# A minibinder on the helical face of a DUF2780 protein

The surface covered by this binder was largely helical, with hydrophobic side chains along one stretch and several lysines along another. It belonged to a DUF2780 domain-containing protein from Bacteroidota.

The target: MKKIVLFFTLMAGVATVSQAQIKLPGGAGDVVKNFIAPPAIGDVGKTASGIADLLGSKLSLGATEKKSTLDAVTSFLGQKKDILGLAKTNPADYLKKFNPLQQGFMGKMKTILGAAKYAKLLGLKPSGSNIAGNLLSNLFF

The starting binder, 67 residues with two helices: NSPSSFSKSDIIEIIKFRIWQRIQDIGEVGEVLKEDPGDAEELIRILRKHVKDLIEFVFALFFAFSQ

In silico complex, binder last:
Amino acid sequence: MKKIVLFFTLMAGVATVSQAQIKLPGGAGDVVKNFIAPPAIGDVGKTASGIADLLGSKLSLGATEKKSTLDAVTSFLGQKKDILGLAKTNPADYLKKFNPLQQGFMGKMKTILGAAKYAKLLGLKPSGSNIAGNLLSNLFF
Amino acid sequence: NSPSSFSKSDIIEIIKFRIWQRIQDIGEVGEVLKEDPGDAEELIRILRKHVKDLIEFVFALFFAFSQ
């Protein structure tokens, strides 16, 4: 059984039910602002600590999980900050560099959290107008 | 006069990348739902969220091509 075919069939069914709630972009500027532009990263340490505290609360992390999360987030944000300047000047090159950083980070998080908590982490990914100004957007965009 | 920091092709590439990300997220949540239905109500809600986001990005892609 091809899992990809099953997922697309399921997604088509769910998509038809949800279409009335879809928010369309108002123009290219809205697409950039709400879906595309990465958030600025200020102080890596403060940002990572705030994220680890928030995830600790939202995912009910134990002490070891929270410490490992803090270390992984700190490392990821440091690496992302080094390339963040490209996002405005060469977005294609930014995505080329961001993708492997993101995949490595998300792999670490899946290992730290296990499958069930990792799925819940994916549920915290900000969407639409909530992407701007959300602390967790730093992890995903 | 509406200068953009991103070209049409840059916007399209970024939206394609976001679509790819959402497909991966849907896959991960779907596998957990299949193997651990104890949290099924929450996982279904999360799955619906990612499907909604995917659809929004697909419409954004079609909108970007039409510009």

All the structures and binding effects we discuss came from computation, not experiment. Each design made replacements in the template, meaning the best binder up to that point.

## The first helix and its neighbors

With E28D and K49L, the binder's predicted hold loosened sharply, and no reliable pose emerged. Binder Glu28 had formed a salt bridge with target Lys110, while binder Lys49 had hydrogen-bonded to target Ser127 and the Lys125 backbone. Aspartate may have been too short, and leucine's side chain cannot form hydrogen bonds.

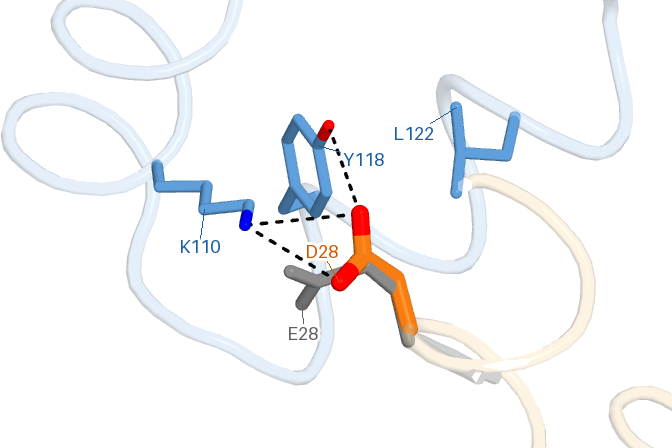
E28D near target Lys110, Tyr118 and Leu122, with the old side chain gray, the new one orange and target residues blue. Here and below, any dashes link polar atoms that lie close in one sampled model; the description keeps to bonds found in a majority of the models.

D10E and I11E made modelled binding deteriorate. Binder Glu10 still touched target Pro91, but position 11 traded target Val32 for Ile36. Putting a charge against such hydrophobic neighbors was plausibly costly.

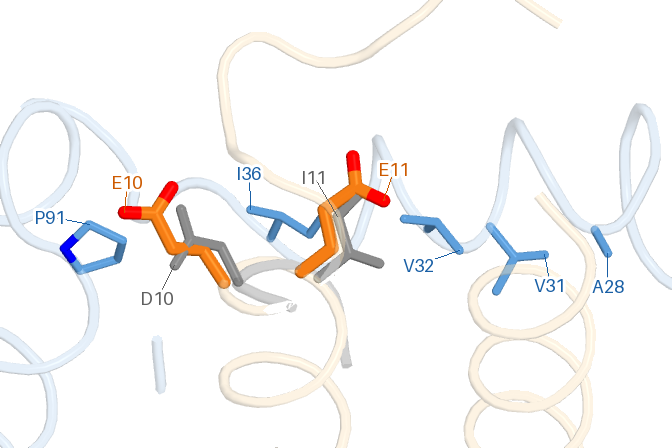
D10E and I11E beside target Val32, Ile36 and Pro91.

Once P3F and F62Q were introduced, the computed interaction strengthened, giving us a new template. Neither original residue had a steady contact, nor did Gln62. In a shifted pose, however, the binder's loop laid Phe3 against target Lys33, Ile36 and Ala37. That added packing may have helped, though the replacements were never separated.

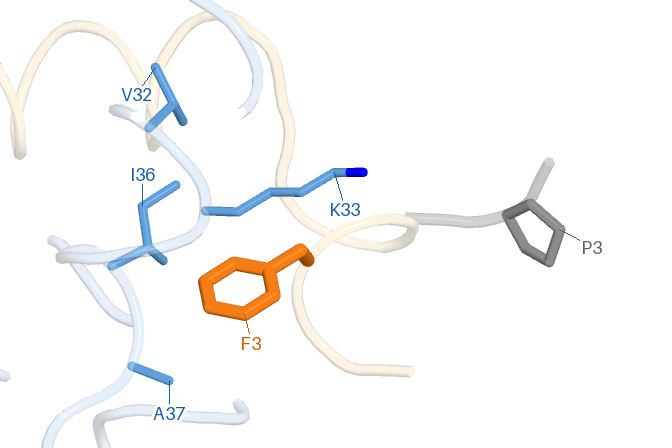
P3F near target Lys33, Ile36 and Ala37, with the old binder overlaid on the new pose.

For D10L, E13I and V29F, the predicted consequence was a large loss. These first-helix positions had touched target Pro91, Leu95 (lightly) and Leu122, respectively. No dependable pose remained to show why, but extra hydrophobicity was evidently not enough.

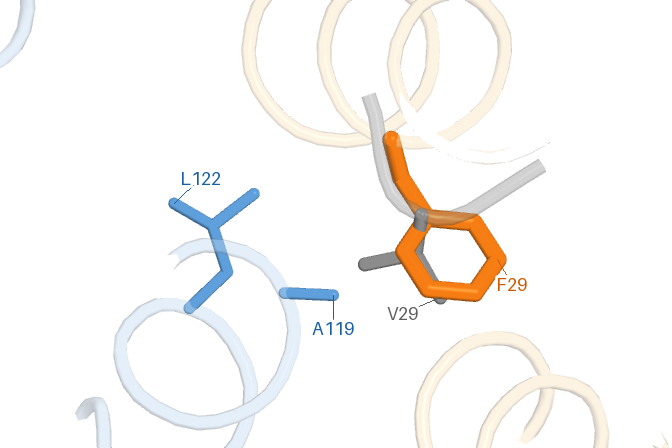
V29F beside target Ala119 and Leu122.

## Along the second helix

With E42K and A60F, the expected grip slackened greatly, leaving no trustworthy pose. Binder Glu42 had paired with target Lys120, so lysine probably turned attraction into repulsion. Binder Ala60 had rested against target Val31, where a ring may not have fitted.

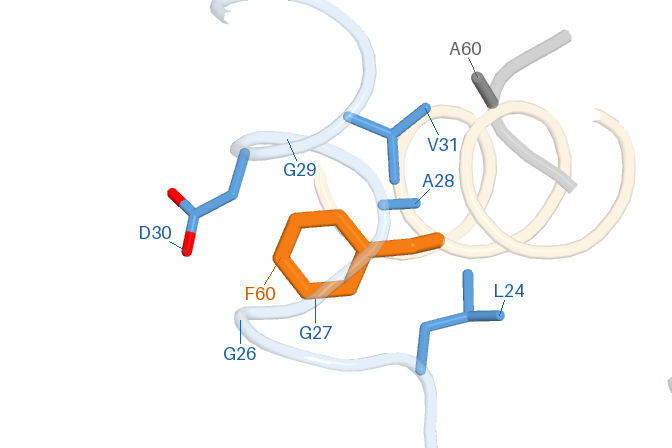
A60F near target Gly27, Ala28 and Val31, with the variant overlaid on the earlier pose.

Computed binding declined with I23W and E56W. Binder position 23, in the first helix, kept touching target Phe7. Position 56, which had only grazed target Val31, now lay against it and against Leu24 and Pro25. The added contacts did not explain the decline.

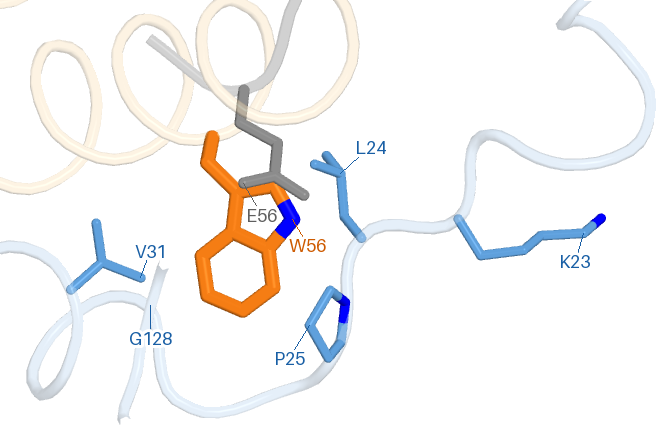
E56W beside target Leu24, Pro25 and Val31.

After L54R and I55V, the modelled interaction weakened severely, and the pose became uncertain. Binder Leu54 had lacked a steady target contact, while Ile55 had leaned on target Val14. The arginine might have disturbed the binder's own packing, or the valine fallen short.

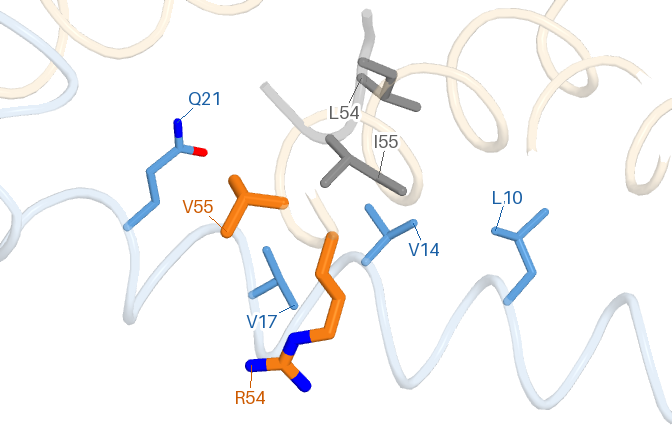
L54R and I55V near target Leu10, Val14 and Val17.

## Around target Phe35

R18N and V32I brought a predicted gain, and both entered the template. Binder Arg18 had hydrogen-bonded to the backbone of target Phe35, whereas Asn18 merely brushed that region. Binder Ile32 kept valine's partners, target Ala115 and Ala119. The pose shifted, bringing binder Phe17 onto target Phe35, so the benefit may have come from resettling.

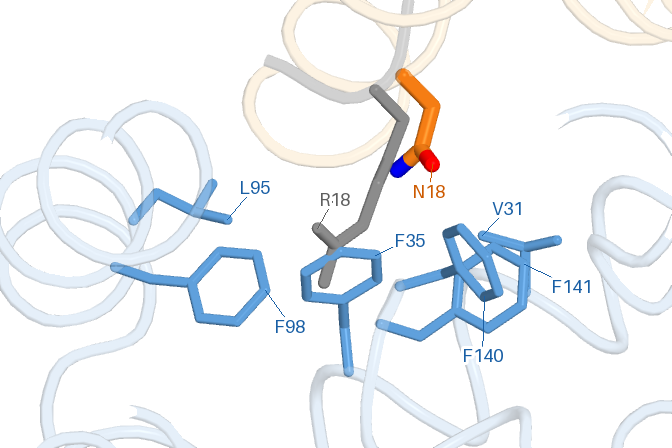
R18N near target Val31, Phe35 and Phe141.

With F17Y, R22Y and V58I, the computed hold tightened, and we carried all three forward. As the pose moved, binder Tyr17 kept target Leu95 and Asn99 but left Phe35 and Phe98. Binder Arg22 had sat near the like charge of target Lys125; its neutral successor lay on target Phe35. Relieving that repulsion was a plausible contribution. Position 58 made no steady contact before or after.

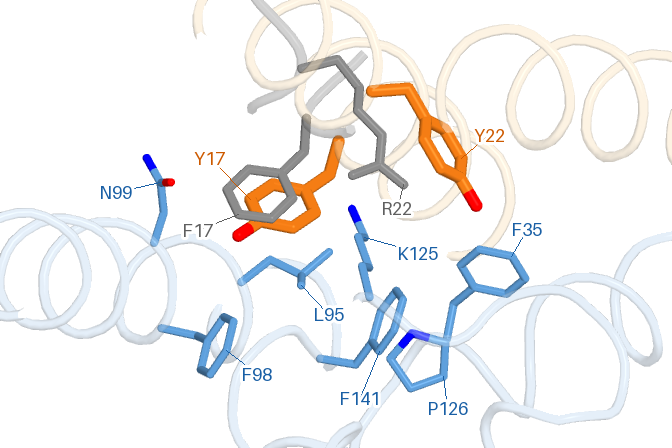
F17Y and R22Y among target Phe35, Leu95, Asn99 and Lys125.

Predicted binding fell steeply with Y17K and K49L. Binder Lys17 left target Leu95, reached Phe35 and Phe98, and hydrogen-bonded to Gln102, but it brought a charge among aromatic rings. Binder Leu49 lost lysine's packing on target Gly123 and its bond to the Lys125 backbone. Either could have hurt, although K49L had now appeared in two heavy losses.

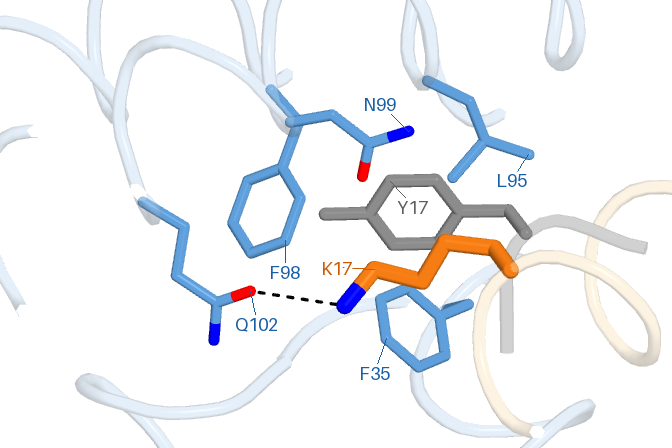
Y17K near target Phe35, Phe98, Asn99 and Gln102.

Once F3H and N18S were made, the expected interaction weakened. Binder Phe3 had been just touching target Lys33, and histidine had no steady partner. Binder Asn18 had by then settled on target Phe35, which serine only skimmed. Both smaller side chains seemed to give up packing in the shifted pose.

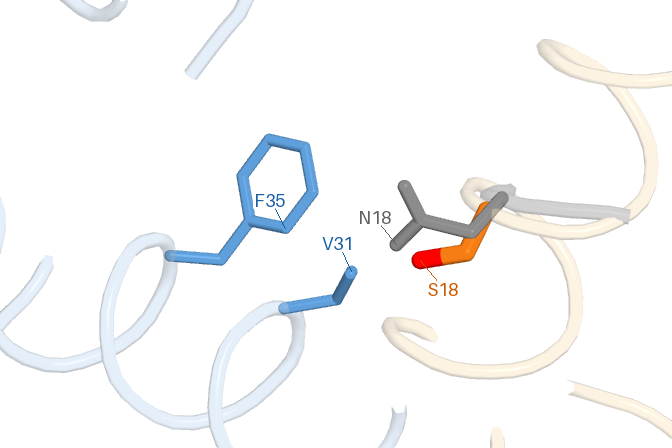
N18S near target Val31 and Phe35, with the old binder overlaid on the new pose.

F6M, I15L and E42K meant a large modelled loss. The binder adopted a different pose, in which none of the three had a steady contact. Its loop residue Phe6 had nestled against target Ile36, Lys88 and Pro91, Ile15 had met target Val32, and Glu42 had lightly touched target Lys120. Flexible methionine may have substituted poorly for the ring, and the charge reversal was again suspect.

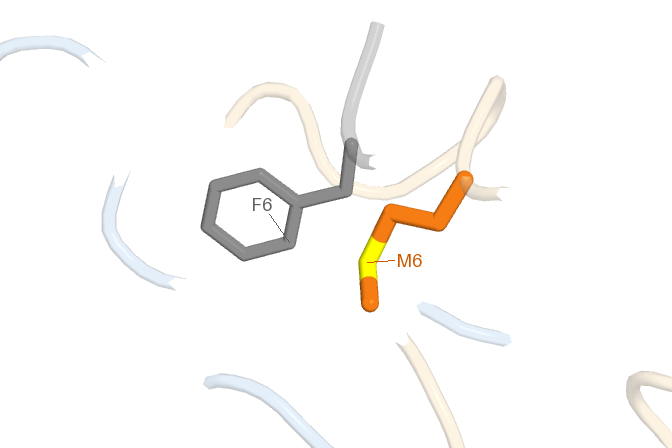
F6M, with the old binder overlaid on the new pose and no target residue close enough to draw.

With N18R and F59A, the predicted hold loosened considerably. Binder Arg18 kept asparagine's contact with target Phe35 and hydrogen-bonded to the backbones of Phe35 and Phe140. Binder Ala59 grazed target Ile22 and Leu24, where phenylalanine had no steady contact. Meanwhile, binder Ile11 slipped off target Ala28, Gly29 and Val32. The new bonds apparently did not compensate for the rearrangement.

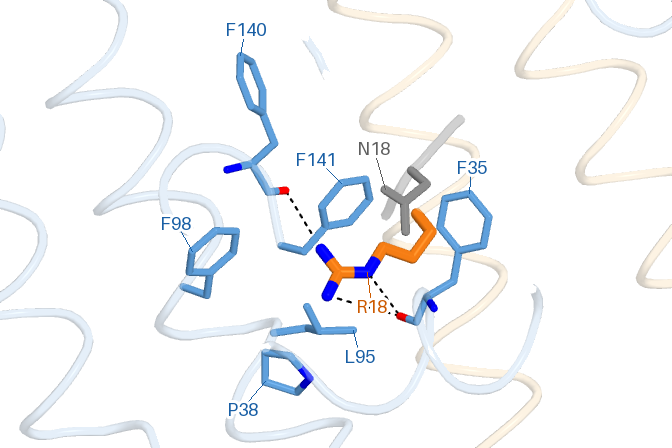
N18R near target Phe35, Phe140 and Phe141.

## The lysine edge and the binder's loops

Computed binding improved with S4G and D25E, and this became the template. Binder position 4 had no steady contact either way. Binder Glu25 retained aspartate's salt bridge to target Lys125 and also packed against it, as did binder Tyr22 in the adjusted pose. Glutamate's extra methylene plausibly helped, though a more flexible loop could have contributed.

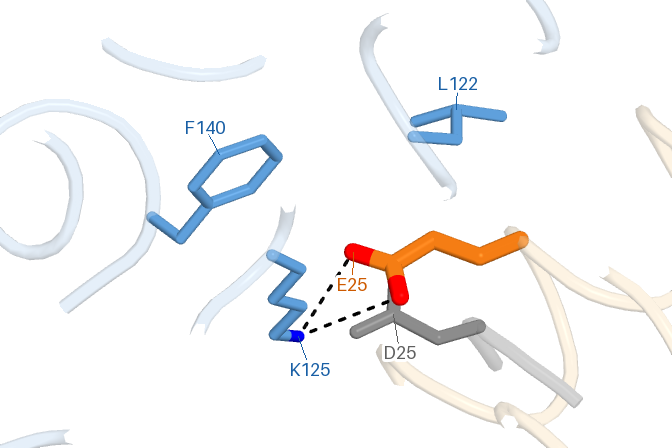
D25E near target Leu122, Lys125 and Phe140.

When E42I and A60P were introduced, the modelled interaction weakened. Binder Ile42 still touched target Lys120, but without a complementary charge. Position 60 moved from a faint contact with target Ala28 onto Pro25, and proline may have distorted the second helix. Binder Gln21 also lost its hydrogen bond to target Asn99.

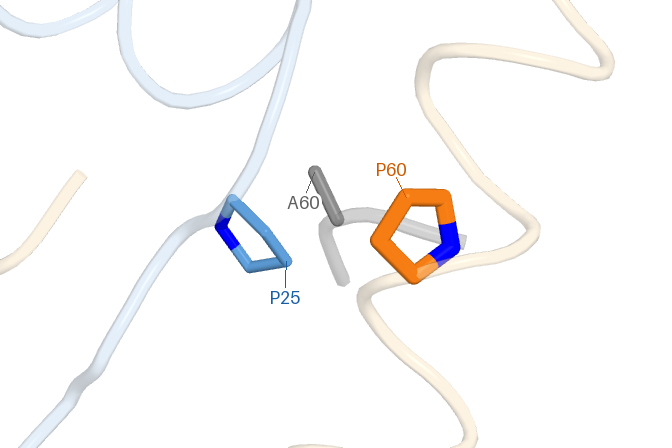
A60P beside target Pro25, with the old binder overlaid on the new pose.

The prediction for I15L and D36L was a heavy loss, with no credible pose. Binder Ile15 had only brushed target Val32, and Asp36, in the connecting loop, had no steady partner. Such sparse contacts left the result unexplained.

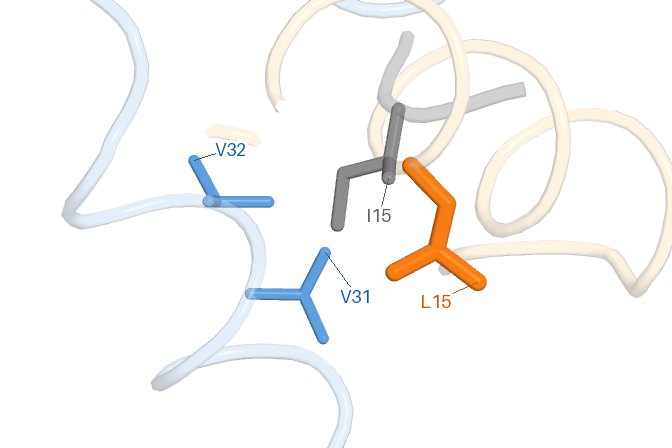
I15L beside target Val31 and Val32.

With F6Y, D36L and F59L, the expected hold loosened drastically, again without a reliable pose. Of these binder positions, only Phe6 had steady contacts, with target Ile36, Lys88 and Pro91. A hydroxyl may have suited that site poorly, but D36L had also accompanied the preceding loss.

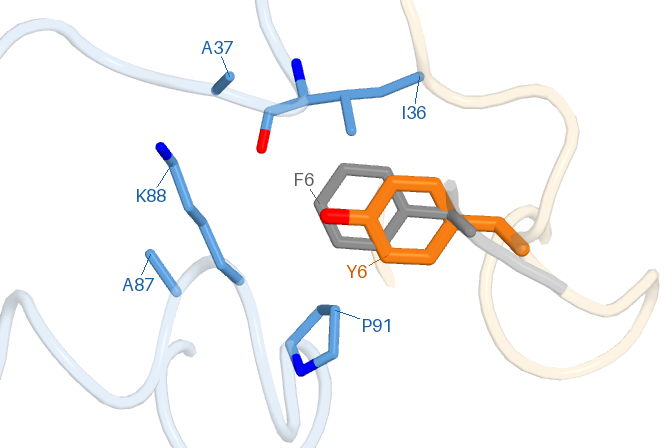
F6Y near target Ile36, Lys88 and Pro91, with the variant overlaid on the earlier pose.

## What this surface asked of a binder

The best design was the template completed by S4G and D25E, which also carried P3F, F62Q, R18N, V32I, F17Y, R22Y and V58I. Its predicted binding was far better than the starting binder's, with a confidently modelled interface.

Its sequence: NSFGSFSKSDIIEIIKYNIWQYIQEIGEVGEILKEDPGDAEELIRILRKHVKDLIEFIFALQFAFSQ

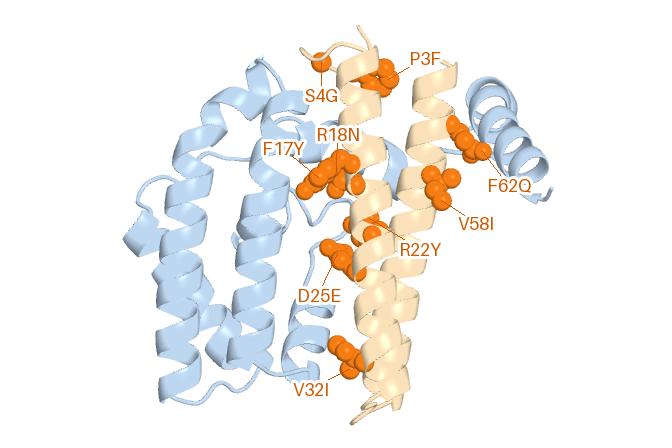
The final complex, with the target pale blue, the binder pale orange and side chains that differ from the start as orange spheres.

The predictions favored hydrophobic side chains at binder positions 3, 6, 11 and 14, covering target Val32, Phe35, Ile36 and Pro91. Beside them, binder Tyr17 combined ring packing on target Leu95 and Phe98 with a hydrogen bond to Asn99. Compact aliphatic residues at binder positions 29 and 32 suited target Leu122, Ala115 and Ala119.

Along the charged edge, they favored binder glutamates at 25, 28 and 42, facing target Lys125, Lys110 and Lys120, with neutral Tyr22 nearby. Binder Lys49, His50 and Asp53 supplied hydrogen bonds to target Ser127 and the neighboring backbone.

Because replacements always came in groups, the warnings remained tentative. The predictions argued against lysine at binder position 42, leucine at 15, 36 or 49, charge at 11 or 17, and replacing Phe6. Added bulk or hydrogen bonds alone did not ensure better computed binding.